# Shaping a nanobody against a Chloroflexota cupin

The surface this nanobody covers is a stretch of beta strands and an adjoining loop on a cupin from Chloroflexota. It mixes aromatic rings with arginines and exposed backbone.

Target sequence: MPLPNRTITVRRWTYPTPPSATSINRLMADEGMRPFTWQNNPNRMFNVRSHGYDKVLWVVSGTLELIAPDENRVYVLRSGDRADIPAGVRHGIKVSQAGVTCYEASQSGKLARR

Starting nanobody: EVQLQASGGGFVQPGGSLRLSCAASGATSGIYYTGWFRQAPGKEREFVSAIDTSDGYTHYYADSVKGRFTISRDNSKNTVYLQMNSLRAEDTATYYCAWAYDGPYEEVMDYWGQGTQVTVSS

Here is the predicted structure of the unmutated complex.
């Protein structure tokens, strides 16, 4: 494998104020991201896939399971939790019974159009 | 080849509604993402909304339109809609639909429609 440490990174909320849509959006914008929001119904599942870009997924409310089959792991993300998913890394998502609202963005903002 | 036809634009007063349509023809298999983008005169094109149709539907919105715009798909017509409610003057723009294999981001869109004009003015 030419890229030995291509795994998902999960960051927990460490700021003194509770996580909010406004604060998460601002934090993502401060890193140069252009986030958008999505939400999904309880128990929704997404098949394992990968993308040609680095993805940041930040949970605003609710809970999801981020399934990492190549790591043989499942990460549980709750309000304030952030996952960085490198380009090419396979991942699946299972939305919890409570549903979920997230901000999502590509890292660094832009890829050249092919 | 995929061809996209955007329609449904027009003139509307503030507070009004419009429904945009994006009809796709051609080899659309495996194209999971449809997005709407808009460009006002003198401004950069910006993301409005997108839908991911793989394994069901995930709906994406820019903060500026969340709660006012709804994206949806009619599988029988291979058409994606953008219902725009509570329109404001700042929503005035040319609206473009785009389809992509890999994600909802402007820079990864594979096919673009010609655009349809939305004008919100009193």
């Amino acid at each position: 494998m030419p890229l030995p440490n291509r795994t998902i990174t999960v960051r927990r909320w460490t700021y003194p104020t509770p996580p909010s849509a406004t604060s998460i959006n601002r934090l993502m914008a401060d890193e140069g991201m252009r986030p958008f929001t999505w939400q999904n119904n309880p128990n929704r599942m997404f098949n394992v896939r990968s993308h040609g870009y680095d993805k940041v997924l930040w949970v605003v409310s609710g809970t999801l399971e981020l399934i990492a089959p190549d790591e043989n792991r499942v990460y549980v993300l709750r309000s304030g939790d952030r996952a960085d998913i490198p380009a090419g890394v396979r991942h699946g998502i299972k939305v919890s019974q409570a549903g979920v609202t997230c901000y999502e963005a590509s890292q660094s903002g832009k890829l050249a159009r092919r | 080849e995929v061809q996209l036809q955007a329609s449904g634009g027009g003139f509307v007063q503030p507070g009004g509604s419009l429904r945009l349509s994006c009809a796709a023809s051609g080899a659309t298999s495996g194209i999971y993402y449809t997005g709407w983008f808009r460009q006002a005169p003198g401004k950069e094109r910006e993301f409005v909304s997108a839908i991911d149709t793989s394994d069901g539907y995930t709906h994406y919105y820019a903060d500026s339109v969340k709660g006012r715009f709804t994206i949806s798909r009619d599988n029988s017509k291979n058409t994606v809609y953008l219902q725009m409610n509570s329109l404001r003057a700042e929503d005035t723009a040319t609206y473009y639909c785009a389809w992509a294999y890999d994600g909802p981001y402007e820079e990864v869109m594979d096919y673009w429609g010609q655009g349809t004009q939305v004008t919100v003015s009193s």

All structures and outcomes here are computed from predicted interfaces, not measured. Residues are numbered sequentially along each chain, not by an antibody scheme. Every mutation is in the nanobody, whose binding loops are called CDRs, and each candidate is built from and compared with the best design so far.

## 1. What does methionine in place of Asp102 do?

Result: The candidate is a poorer predicted binder.

Asp102, in CDR3, hydrogen-bonds through its backbone to the target's His51 and Tyr53, and also bonds to the backbone of target Gly52. With methionine, the nanobody has no reliable placement. A greasy side chain probably cannot replace aspartate's polar grip on this loop.

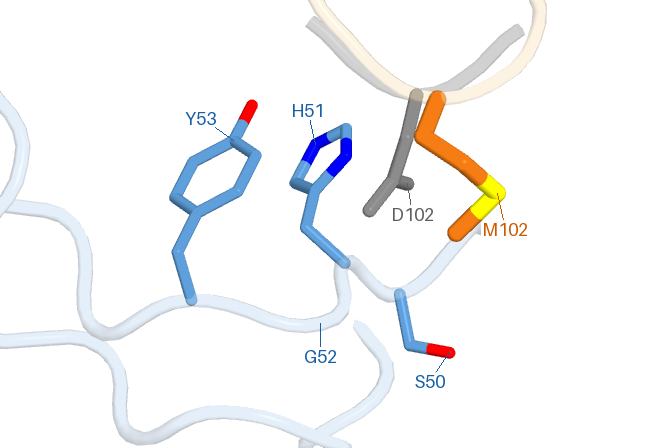
Methionine (orange) in place of Asp102 (gray), overlaid on the earlier pose, with target Ser50 to Tyr53 in blue. Throughout, dashed lines are the polar contacts of just the one model drawn; the discussion ignores those that don't recur across predictions.

## 2. How about asparagine in place of Asp102?

Result: It comes out behind in the prediction.

Asparagine is about the size of aspartate and can form hydrogen bonds, yet the binding pose becomes uncertain. This suggests that the negative charge matters beside the target's His51 loop.

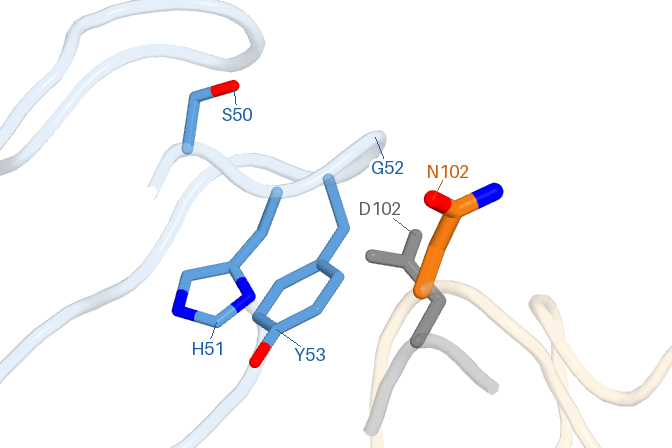
Asparagine in place of Asp102, beside target Ser50 to Tyr53.

## 3. What happens with glutamate in place of Pro104?

Result: Predicted binding is poorer.

Pro104, in CDR3, rests against the target's Phe36. Glutamate trades a compact nonpolar ring for a flexible, charged chain, likely a poor partner for an aromatic face. No dependable complex emerges.

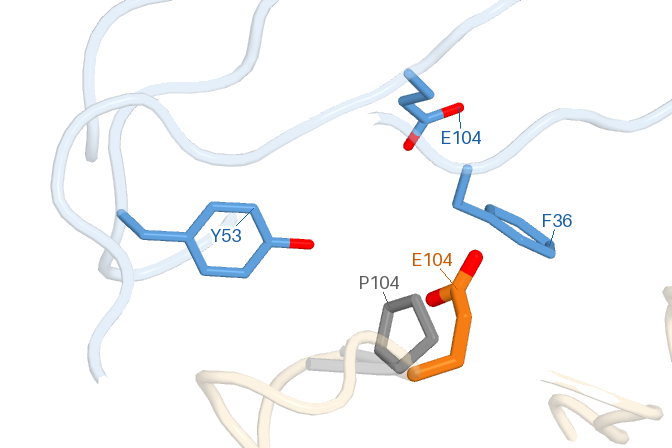
Glutamate in place of Pro104, with target Phe36, Tyr53 and Glu104.

## 4. What about threonine in place of Tyr57, glutamate in place of Asp102, proline in place of Tyr105 and aspartate in place of Glu107?

Result: The combination comes out behind in the prediction.

Beforehand, the backbone of Tyr57 in CDR2 bonds to target Arg44. In CDR3, Asp102 holds the target's His51 loop, Tyr105 lies against target Phe36 and Tyr53, and Glu107 grazes the target's tail. The new pose is uncertain, and no single mutation can be blamed.

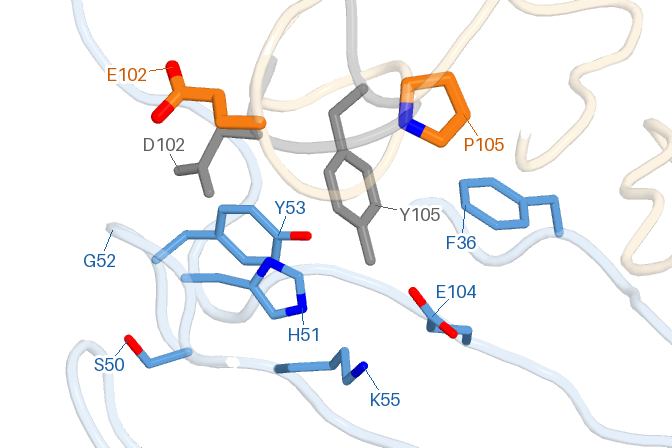
Glutamate in place of Asp102 and proline in place of Tyr105, overlaid on the earlier pose near target Phe36, His51 and Tyr53.

## 5. How do arginine in place of Ser54, glutamine in place of Asp102, aspartate in place of Glu107 and alanine in place of Val108 fare?

Result: Together they make a poorer predicted binder.

Besides altering positions 102 and 107, this set replaces a CDR2 serine that bonds to target Arg49 and shortens a CDR3 valine that leans on target Leu111. The nanobody cannot be placed with confidence, and the individual effects cannot be separated.

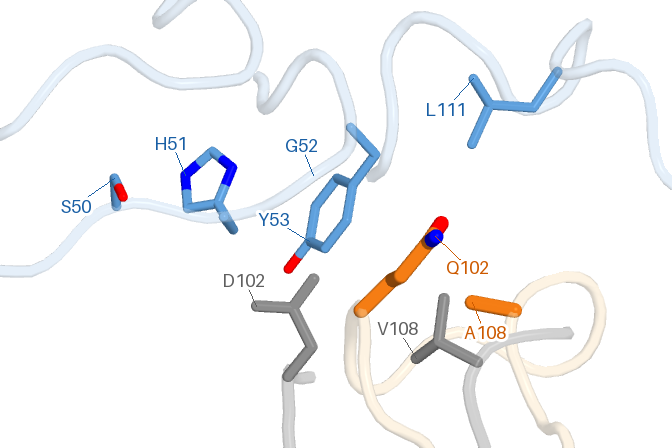
Glutamine in place of Asp102 and alanine in place of Val108, with target Ser50 to Tyr53 and Leu111.

## 6. What does arginine in place of Met109 do?

Result: The prediction puts it behind the starting design.

Met109, in CDR3, makes a backbone hydrogen bond to target Arg113. Another arginine here may bring like charges too close, though the new pose is too doubtful to confirm that.

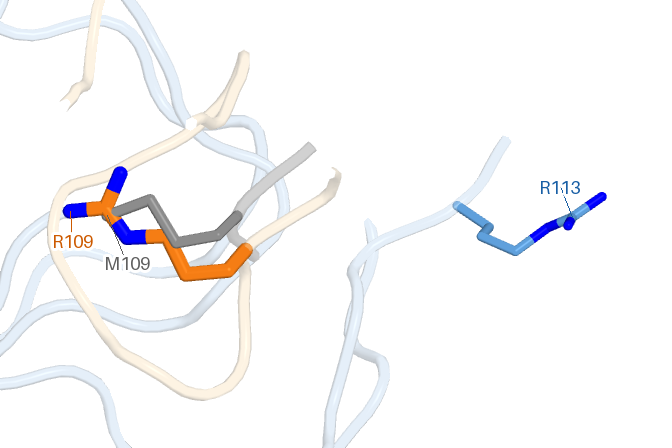
Arginine in place of Met109, beside target Arg113.

## 7. What happens with aspartate in place of Pro104?

Result: This is a poorer predicted binder, so the starting design stays.

Proline's contact with target Phe36 gives way to an unsettled pose. Both acidic residues behave alike here, which points to a need for proline's nonpolar surface, its rigidity, or both.

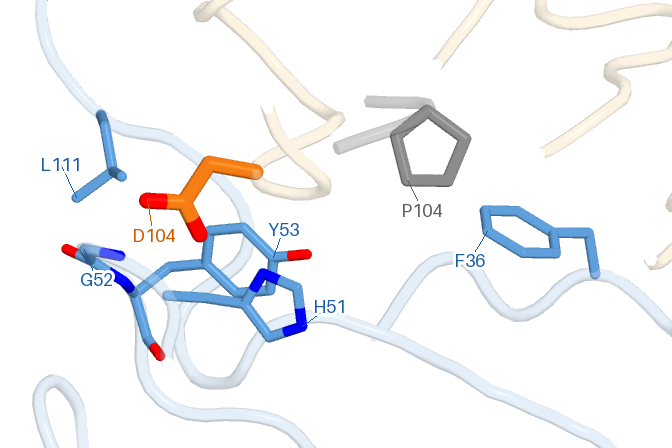
Aspartate in place of Pro104, overlaid on the earlier pose near target Phe36, His51 and Tyr53.

## 8. How about glutamine in place of Tyr111?

Result: It comes out ahead in the prediction and becomes the best design so far.

Neither residue, at the end of CDR3, makes lasting contact with the target. Elsewhere, the nanobody's Asp55 loses a hydrogen bond to target Asn47. The contacts do not explain the gain.

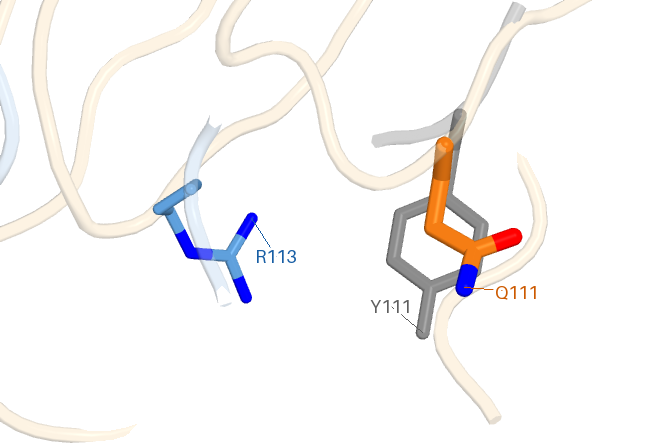
Glutamine in place of Tyr111, with target Arg113.

## 9. What does glutamate in place of Asp55 do?

Result: The candidate is a better predicted binder, and Glu55 is carried forward with Gln111.

This CDR2 position bonds through its backbone to target Arg44 both before and after. Glutamate's longer reach might place its charge more favorably near that arginine, but no new contact shows this.

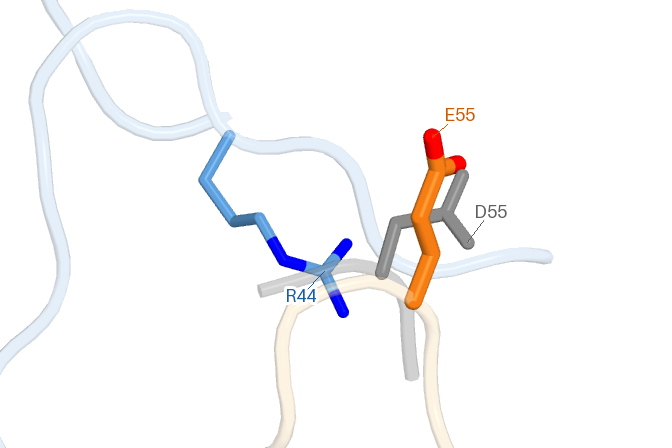
Glutamate in place of Asp55, beside target Arg44.

## 10. What happens with proline in place of Tyr105 as a single mutation?

Result: It falls far behind in the prediction.

Tyr105 nestles against the target's Phe36, Tyr53, Ala105 and Ser106 and hydrogen-bonds to its Glu104. With proline, no convincing pose remains. Proline is smaller, lacks the hydroxyl and restricts the backbone, changes that this version of the nanobody apparently cannot accommodate.

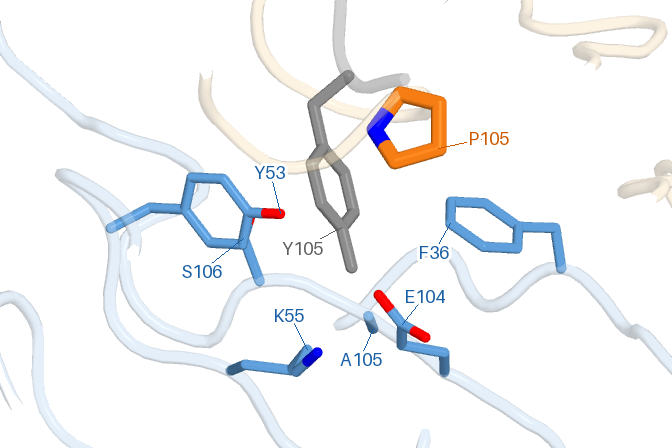
Proline in place of Tyr105, overlaid on the earlier pose near target Phe36, Tyr53, Glu104 and Ser106.

## 11. How do alanine in place of Ser54, threonine in place of Tyr101, glutamate in place of Asp102 and methionine in place of Asp110 fare?

Result: They give a poorer predicted binder.

In the best design so far, target Arg49 forms a salt bridge with Asp102 and a hydrogen bond with the backbone of Tyr101. Both disappear. Glu102 keeps the hydrogen bonds to the target loop but no longer packs against its His51 and Tyr53. Positions 54 and 110 have little or no contact either way. The looser hold on this loop is a plausible cause, though no mutation is isolated.

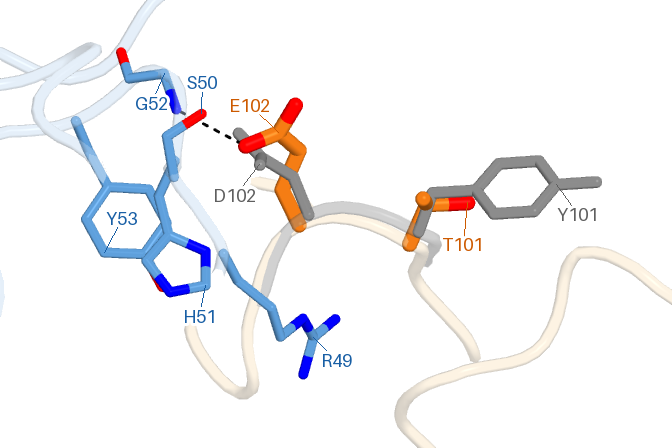
Glutamate in place of Asp102 and threonine in place of Tyr101, with target Arg49 to Tyr53.

## 12. What about phenylalanine in place of Gly103?

Result: Predicted binding is far poorer.

Gly103, in CDR3, only brushes target Tyr53, yet replacing it leaves no trustworthy pose. The loop may lack room for a ring here, or may need a backbone bend that glycine adopts easily.

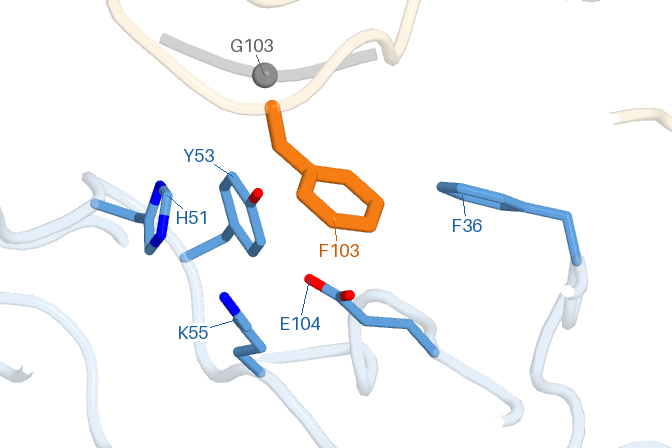
Phenylalanine in place of Gly103, near target Phe36, His51 and Tyr53.

## 13. What happens with serine in place of Tyr57, glycine in place of Ala100, arginine in place of Tyr101 and proline in place of Tyr105?

Result: This candidate comes out far ahead in the prediction, and all four mutations are kept.

Pro105 sits against the target's Phe36, Tyr53 and Ser106, without tyrosine's contacts to target Glu104 and Ala105. The nanobody's Val108 now meets target Tyr53, while Asp102 loses its packing and hydrogen bond there. Arg101 retains the backbone bond to target Arg49, Ser57 only skims target Arg44, and position 100 still makes no steady contact.

Alone, the same proline is a large predicted setback, so its effect depends on its company. Perhaps the other mutations let CDR3 settle differently, but none can take the credit individually.

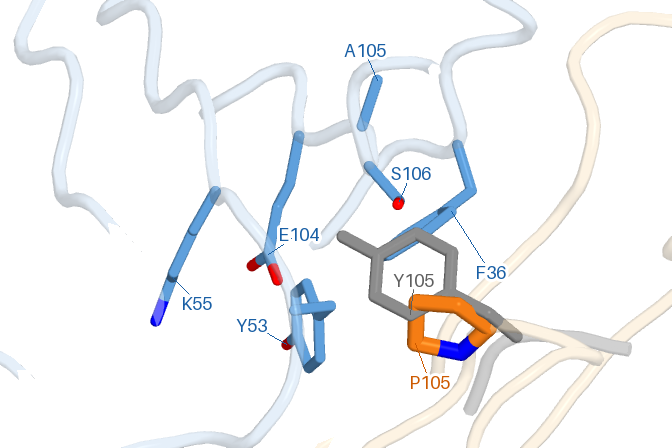
Proline in place of Tyr105, near target Phe36, Tyr53 and Ser106.

## 14. What does proline in place of Ser54 do?

Result: It makes a far poorer predicted binder.

Ser54 now hydrogen-bonds to target Arg44. Proline loses that bond, and neighboring Glu55 loses its own to the same arginine. The nanobody's Asp102 shifts its packing from target His51 to Gly52, and its Thr58 gains contact with target Phe46. Proline probably reshapes CDR2 at a cost the new contacts do not repay.

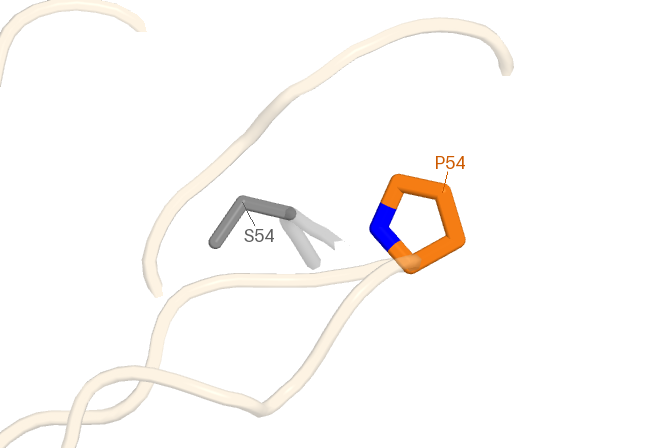
Proline in place of Ser54, with the earlier nanobody overlaid on the new pose.

## 15. How about arginine in place of Pro104?

Result: The prediction leaves it far behind.

Where proline lies against target Phe36, arginine yields no reliable complex. With both positive and negative side chains disfavored, the likely requirement is a compact, rigid, nonpolar residue.

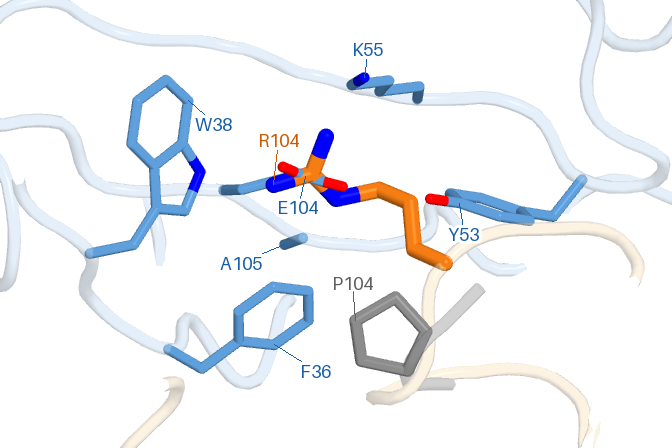
Arginine in place of Pro104, overlaid on the earlier pose near target Phe36, Trp38 and Tyr53.

## 16. What does asparagine in place of Asp102 do in this background?

Result: The candidate is a far poorer predicted binder.

Asp102 pairs with target Arg49 while holding target His51 and Gly52. Neutral asparagine cannot form that salt bridge, which may be why the pose becomes uncertain.

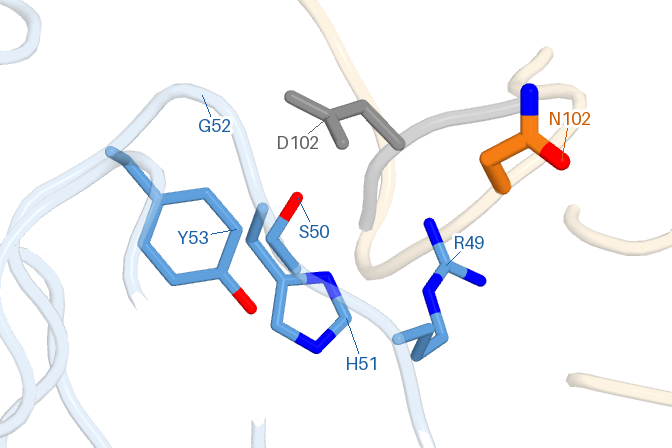
Asparagine in place of Asp102, overlaid on the earlier pose beside target Arg49 to Tyr53.

## What this target wants from a binder

Candidate 13 is the overall best, a far better predicted binder than the start, with a confidently modelled interface. Its new residues are Glu55, Ser57, Gly100, Arg101, Pro105 and Gln111.

Final nanobody: EVQLQASGGGFVQPGGSLRLSCAASGATSGIYYTGWFRQAPGKEREFVSAIDTSEGSTHYYADSVKGRFTISRDNSKNTVYLQMNSLRAEDTATYYCAWGRDGPPEEVMDQWGQGTQVTVSS

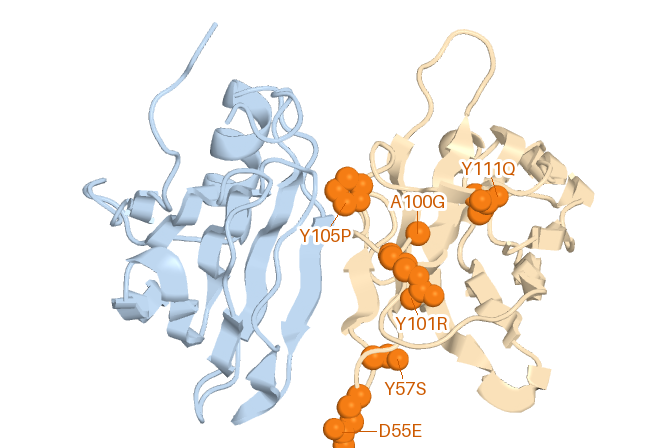
The final complex, with the target pale blue, the nanobody pale orange and side chains that differ from the start as orange spheres.

The predictions favor a short, negatively charged side chain at nanobody position 102, where aspartate engages target Arg49, His51 and Gly52. They favor glycine at 103, followed by nonpolar surface: Pro104 and Pro105 cover target Phe36, while Pro105 and Val108 cover target Tyr53. Proline at 105 is favored only in the set with Ser57, Gly100 and Arg101.

In CDR2, the favored pairing is a small polar serine at 54 and glutamate at 55, both bonded to target Arg44. The framework, never mutated here, also carries much of the modelled interface. Its aromatic Phe47 and Tyr60 meet target Phe36, its Thr58 and Tyr60 meet target Trp38, its Tyr61 pairs backbones with target Thr37, and its Asp63 bonds to target Tyr103.

The predictions argue against removing the charge at nanobody position 102, adding bulk at 103, putting either charge at 104, placing proline at 54 or arginine at 109, and introducing proline at 105 on its own.